The starting design was a 94-residue minibinder that lay with its first two helices against a mostly helical patch of ribosomal RNA large subunit methyltransferase E from Spirochaetota. All structures and binding outcomes described here were computed, and none was measured experimentally.

Target sequence: MANYEKLDFWSLKAQKEGYPARSVYKLKEMDEKFSLLKRGMKVLDLGAAPGSWSLYVLRKMAAWGEAANSNRPASTLVSIDLSPLSRVYDQGLFDSSNFFFIQGDMTSPENTESIFSRGGYNLLLSDAAPATTGNRSVDTLRSLGLAEMALHYAENALAQGGNMAVKVFQGGDTSSLLKKIRSLFESGKSFKPQACRPGSFETYYVGLGKKT

Starting binder sequence: MTKPSETFNPDSVTDEEIEKSFSFPMRIALRHLGDFAVKYGGEEEDKLLVKANKHISIAEKNIGNAKIMRREFRKAIKIMDEALERASELKRAQ

The two are predicted to dock like this:
């Protein structure tokens, strides 16, 4: 809504730094805290549109200068969303040879197969969320379904040692998801970035060190 | 949208399947139904969705007891069918 655009420090910062949405600062904070992005990673970004997280990842990969270092595995990004990416700020990075975007439903068998075929990911990111309705219980169960799908991708496509960060809407049933993450990863944490809106019930579950 | 009872039958799968493989596709179906009901339904459909979610959660907390899990999934499926039918009627009335 208009009040968020007018008064929001993070949205103004995103505009100044050339990101389509303030959500980028949630990823930046997690990356700084947990050292999520490293050279040579295959990265999967679920619920990527309008593309702030994808753009952050690609900018970091470009800053590493990997095209000049042929002795390392190339860093690559796969992103998926029902909606197209915003081209307002991408500066051609969404046309990079190390980037693949699927416009489609991440729960469909065709898209799941495509993403699995590119598997061995080192980092799985999901900012996927339903549009909120004001009914917190309904929003939470819809968000849980998206988070469960992200965990399904982690189980089947994330390599041993890989990391995961997934958005959840806090509710009574999300604690079982964190237990599943702790069983799959060496460590599982709940983390609320400072860039979250005041009063929002979103948080992130972070899985570090995929066991198998 | 396909009725959950046409997709899911807890009594047609093994104990291993009910314990290990049933919950995930049920939760994906519940999310899709939730998106549909948010668009076309109202407060009564929302209450049904929340109730179905509680039954799925009870099943997930009872791994090791296939009888309880089947019972709870049956209840969730029946409620999801009702929510779908009600939201579909409201959609046709638009």

On the binder's first helix, Phe24 rested against target Glu148, Met149 and His152, Arg27 against Leu144 and Glu148, and Ile28 against Thr107 and Met149. Binder Leu30 met target Leu141, and His32 hydrogen-bonded to Thr107. Binder Arg31, Asp35 and Val38 surrounded target Arg142, with Asp35 forming a salt bridge.

On the second helix, binder Asp46 and Val50 touched the target between Asn135 and Val138, while Asn53 and Ser57 hydrogen-bonded to target Asp173. Binder Glu60 sat near the similarly charged target Glu148.

## Candidate 1: S23H

The S23H variant was predicted to bring neither gain nor loss. Ser23, on the binder's first helix, had no stable contact with the target, whereas the longer histidine hydrogen-bonded to target Lys180. The new bond gave no evident advantage, and the starting design remained the running best.

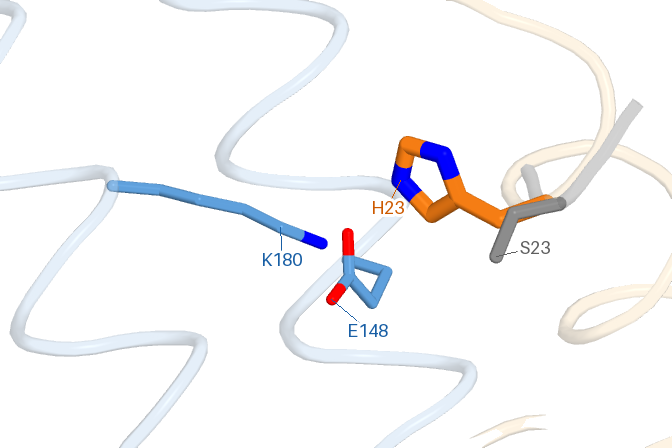
S23H is shown near target Glu148 and Lys180, with the old side chain in gray, the new one in orange and target residues in blue. Here and below, any dashes link polar atoms that lie close in one sampled model; the text follows the consensus of the predictions, so the two can differ.

## Candidate 2: H32K+S88A

The binder with H32K+S88A was predicted to outbind the running best. Lys32 only grazed target Thr107, to which His32 had been hydrogen-bonded, and position 88, on the binder's third helix, had no lasting target contact as serine or alanine.

These contacts did not explain the gain. Lysine may have suited the nearby acidic target Asp105, and alanine generally stabilizes helices, but neither mutation was tested alone. Both were carried forward.

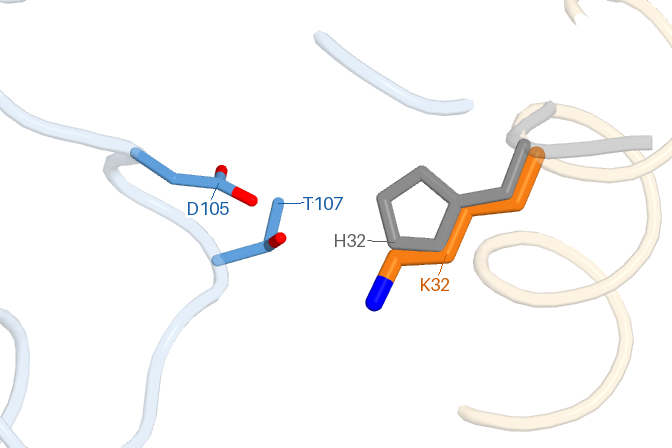
H32K is shown with target Asp105 and Thr107.

## Candidate 3: N53T

Predicted binding to the target fell sharply after N53T. Asn53, on the binder's second helix, had lain against target Leu141 and hydrogen-bonded to Asp173, but the variant could not be placed reliably on the target. Threonine can also donate a hydrogen bond, so the difficulty may have been its shape, which branches right beside the backbone. Asparagine was retained.

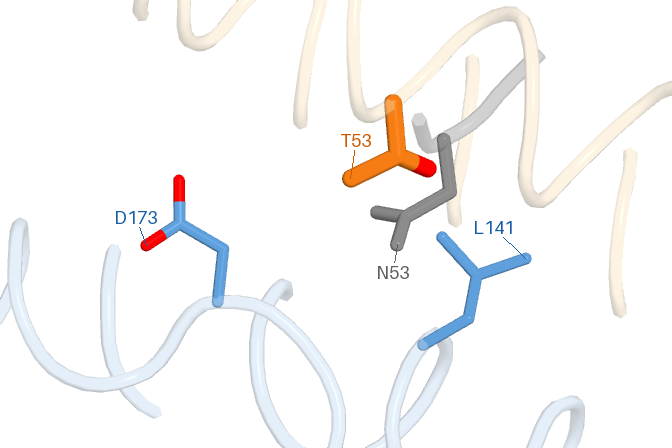
N53T is shown with target Leu141 and Asp173.

## Candidate 4: I28Y

The I28Y variant was expected to bind the target far worse. In the running best, binder Ile28 made a nonpolar contact with target Met149, and with tyrosine no dependable binding arrangement emerged. A large, rigid ring probably did not fit where the binder's first helix met the target. The mutation was discarded.

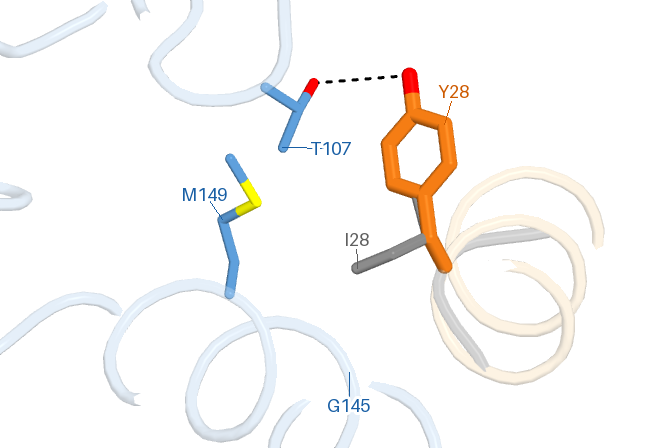
I28Y is shown with target Thr107, Gly145 and Met149.

## Candidate 5: D35A

The D35A variant was dropped, with much weaker predicted binding. Alanine removed the carboxylate through which binder Asp35 had paired with target Arg142, and the binder's placement became uncertain. This suggested that the salt bridge helped anchor the first helix.

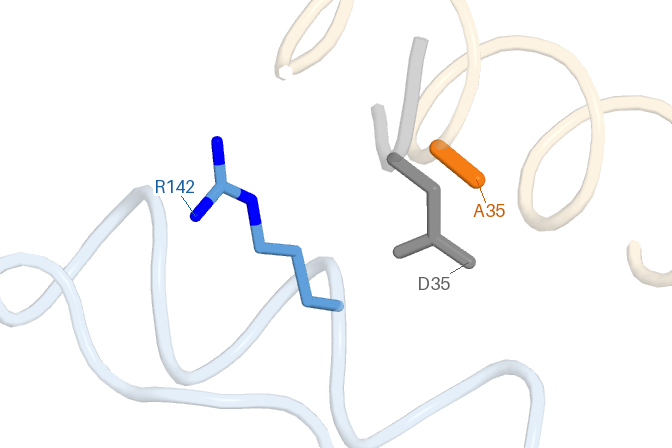
D35A is shown with target Arg142.

## Candidate 6: L30F+G34A

The binder with L30F+G34A was predicted to fall far short of the running best. Binder Leu30 had rested on target Leu141, and Gly34, one turn along, had just brushed Arg142. No trustworthy complex was obtained for the variant. Both mutations added bulk and could have crowded the interface, although their effects could not be separated. Neither was kept.

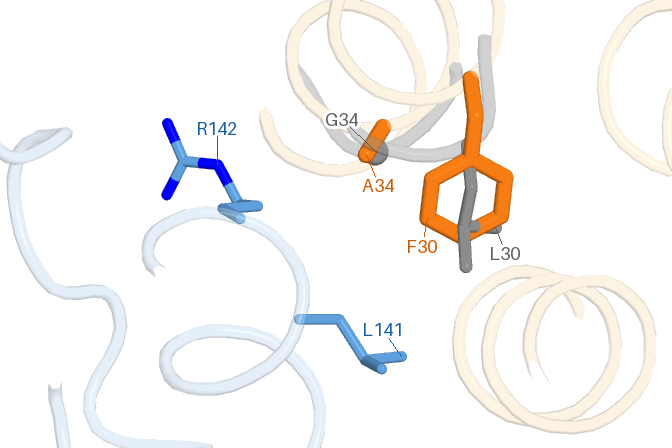
L30F+G34A is shown with target Leu141 and Arg142.

## Candidate 7: I28F

Computed binding after I28F was greatly reduced. Binder Phe28 kept the contact that isoleucine had made with target Met149 and also lay against Thr107, so the contacts alone did not account for the loss. Together with I28Y, the result pointed to the aromatic ring as the likely problem, since omitting the hydroxyl was no remedy. Isoleucine stayed.

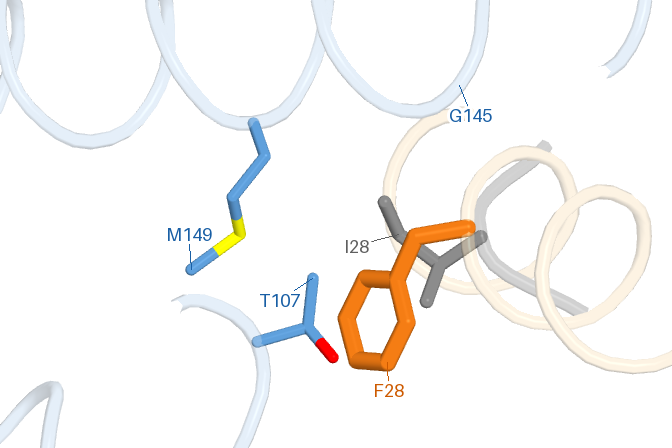
I28F is shown with target Thr107, Gly145 and Met149.

## Candidate 8: D35K

The D35K variant was predicted to bind much more weakly. It put a positive charge where binder Asp35 had formed its salt bridge with target Arg142, and the model found no convincing placement. Repulsion was plausible, although D35A suggested that losing the aspartate was damaging enough. The mutation was rejected.

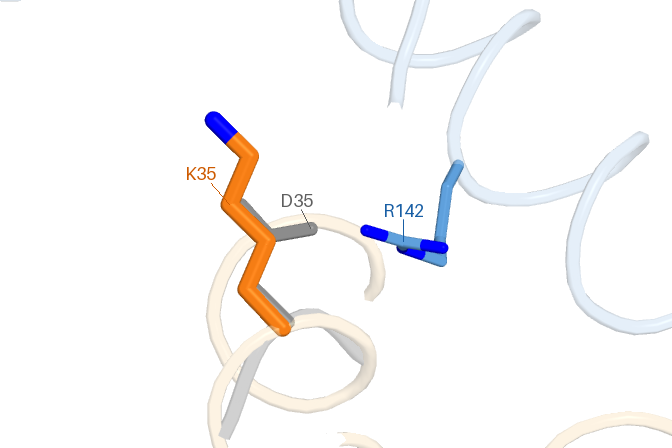
D35K is shown with target Arg142, with the variant laid onto the earlier design's pose.

## Candidate 9: S23H

The S23H variant, now built on H32K+S88A, was predicted to bind better and became the running best. As in the first candidate, binder His23 hydrogen-bonded to target Lys180, which serine had not engaged. An uncharged histidine can accept such a bond from lysine. Because the same contact had earlier brought no gain, its value may have depended on the other mutations, or the difference may have reflected variation between predictions.

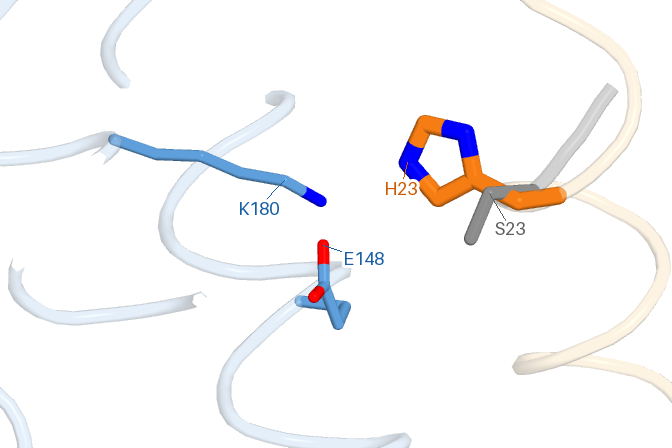
S23H is shown with target Glu148 and Lys180.

## Candidate 10: V38I

The binder with V38I underperformed the running best by a wide margin in the prediction. Val38, on the binder's first helix, had touched target Thr133 and Arg142. Isoleucine kept those contacts and also reached target Val138. Its extra carbon may have strained an already snug fit, though the contacts themselves revealed no defect. Valine was retained.

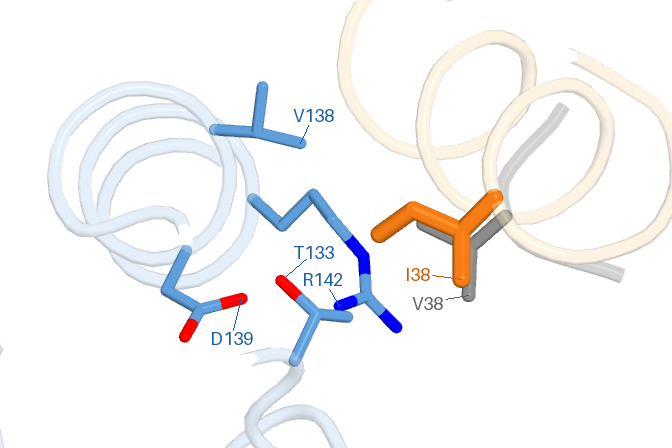
V38I is shown with target Thr133, Val138, Asp139 and Arg142.

## Candidate 11: R27K+V38E

Modelled binding after R27K+V38E was far weaker. Binder Arg27 had lain along target Leu144, and Val38 against Thr133 and Arg142, but the variant had no well-defined position on the target. Glutamate might have paired with Arg142, yet it also put a longer, charged side chain where even isoleucine had fared badly. The lysine could equally have contributed, and both mutations were discarded.

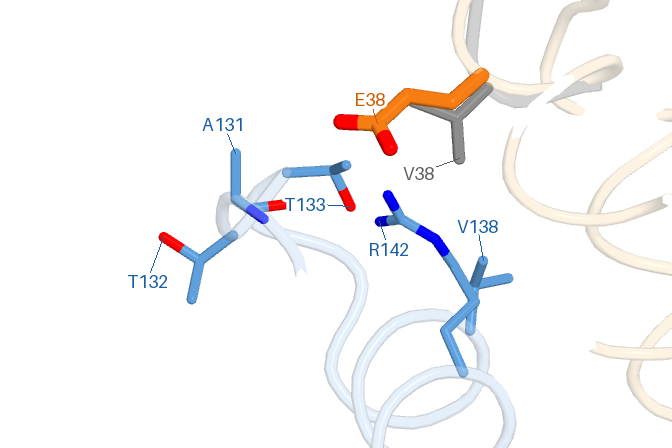
V38E is shown with target Ala131, Thr132, Thr133, Val138 and Arg142, with the variant laid onto the earlier design's pose.

## Candidate 12: D35E

The D35E variant was expected to bind the target much worse. Glutamate preserved the charge that binder Asp35 had offered target Arg142, but again no reliable complex emerged. Since alanine and lysine had also been unfavorable, the salt bridge appeared to need both a negative charge and the shorter reach of aspartate, which was kept.

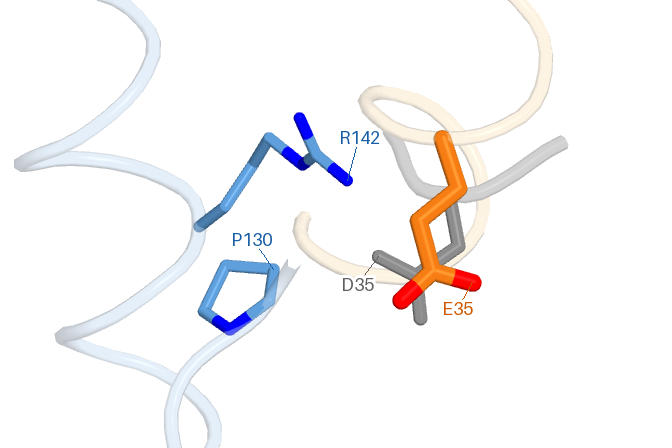
D35E is shown with target Pro130 and Arg142.

## Candidate 13: P4Y+N53S

The P4Y+N53S variant showed no real change in predicted binding and was not adopted. Position 4, in a binder loop, made no persistent target contact with either side chain. Binder Ser53 touched target Leu141 and hydrogen-bonded to Asp173, as asparagine had, and binder Glu60 gained a salt bridge with target Lys180. The apparent tolerance of serine supported the idea that branching had been threonine's drawback.

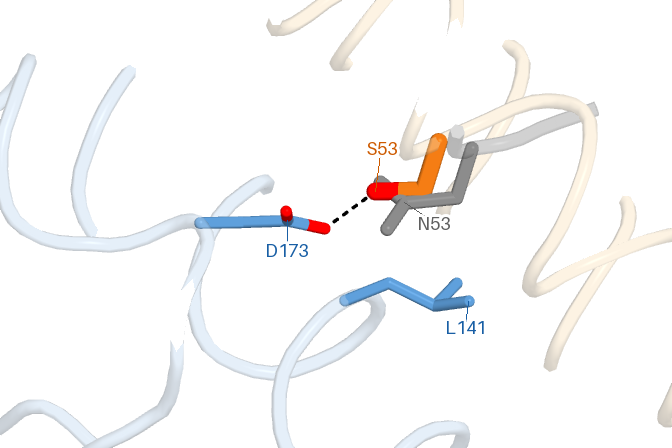
N53S is shown with target Leu141 and Asp173.

## Candidate 14: R31H

The binder with R31H was predicted to roughly match the running best. Binder Arg31 had lain across target Arg142, Gly145 and Leu146. Histidine kept the Leu146 contact and hydrogen-bonded to the backbone of Arg142. Meanwhile, binder Ile28 and Lys32 lost the packing and hydrogen bond, respectively, that they had by then made with target Thr107. Gains and losses may have cancelled, and the mutation was not carried forward.

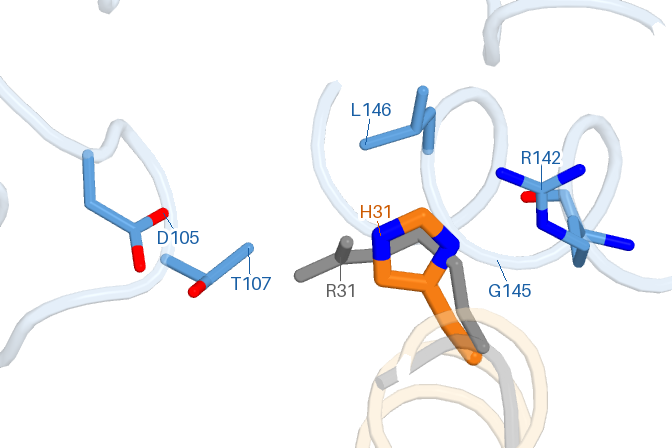
R31H is shown with target Asp105, Thr107, Arg142, Gly145 and Leu146.

## Candidate 15: L30M

Predicted binding dropped steeply after L30M. Methionine at binder position 30 still met target Leu141, so no lost contact explained the result. Leucine's compact, branched shape may have fitted better than a longer, flexible chain, a reading also consistent with L30F+G34A. Leucine remained in place.

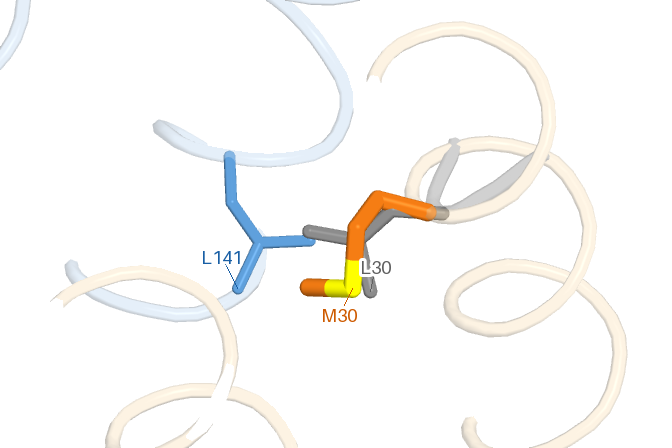
L30M is shown with target Leu141.

## Candidate 16: R31Q

The R31Q variant was predicted to bind the target better and became the running best. Binder Gln31 covered target Arg142, Gly145 and Leu146, as arginine had, while neighboring Lys32 gained a salt bridge with target Asp105 and packed against Thr107. Removing a positive charge beside Arg142 may have helped. Histidine is also mostly uncharged, however, so glutamine's advantage plausibly included leaving Lys32 better placed.

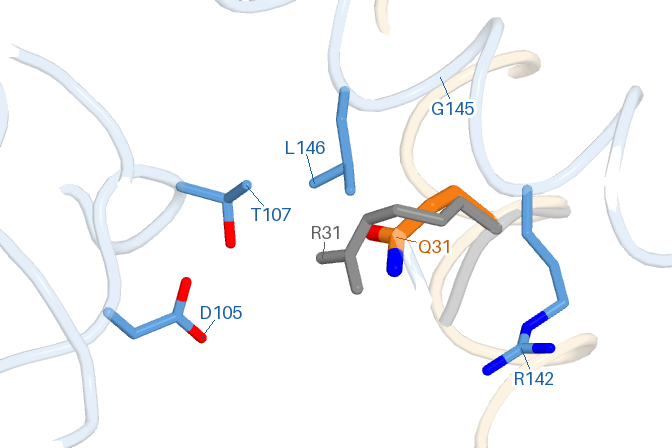
R31Q is shown with target Asp105, Thr107, Arg142, Gly145 and Leu146.

## Candidate 17: Q31M+N53S

The Q31M+N53S variant was computed to be on a par with the running best and was not adopted. Binder Met31 retained glutamine's contacts with target Arg142, Gly145 and Leu146, suggesting that an amide was not essential there. Binder Ser53 still touched target Leu141 but lacked the hydrogen bond to Asp173. Binder Glu60 again paired with target Lys180, which may have compensated.

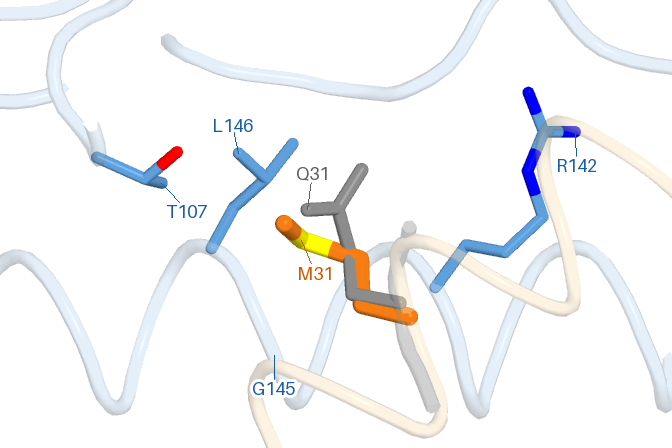
Q31M is shown with target Thr107, Arg142, Gly145 and Leu146.

## Candidate 18: I28L

The binder with I28L was expected to bind about as well as the running best. Binder Leu28 kept isoleucine's contact with target Thr107 but lost that with Met149. The site thus seemed to accept an aliphatic side chain of the same size far more readily than an aromatic ring. With no gain, isoleucine was retained.

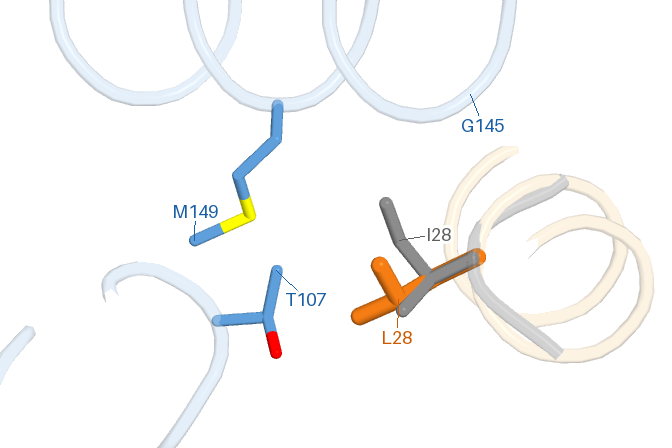
I28L is shown with target Thr107, Gly145 and Met149.

## The resulting design

The best design overall was candidate 16, which carried S23H+R31Q+H32K+S88A. It was predicted to bind far better than the starting design, with a confidently modelled interface.

Final binder sequence: MTKPSETFNPDSVTDEEIEKSFHFPMRIALQKLGDFAVKYGGEEEDKLLVKANKHISIAEKNIGNAKIMRREFRKAIKIMDEALERAAELKRAQ

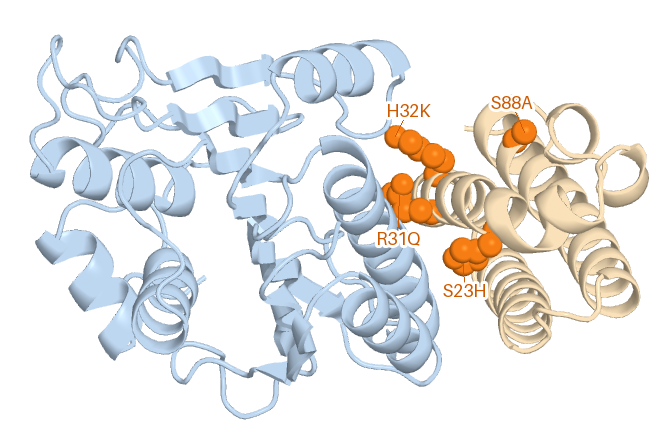
The whole final complex is shown with the target in pale blue, the binder in pale orange and the side chains that differ from the start as orange spheres.

## What the predictions favored

The predictions favored a close-fitting first helix, with Asp35 paired to target Arg142, Leu30 against Leu141, Val38 beside Thr133, and isoleucine or leucine at position 28 near Thr107. Binder Phe24, Arg27 and Ser57 also contributed contacts, but were never varied individually.

Around this core, the preferred binder had a flexible, uncharged side chain at position 31, either glutamine or possibly methionine, with Lys32 facing target Asp105 and His23 reaching Lys180. On the second helix, position 53 suited asparagine, or apparently serine, near target Asp173.

The changes to avoid were aromatic rings at binder position 28, threonine at 53, longer side chains at 30 or 38, and replacement of Asp35, even by glutamate. At these positions, predicted binding appeared to depend on exact size and shape, and preserving charge or adding contacts was not enough.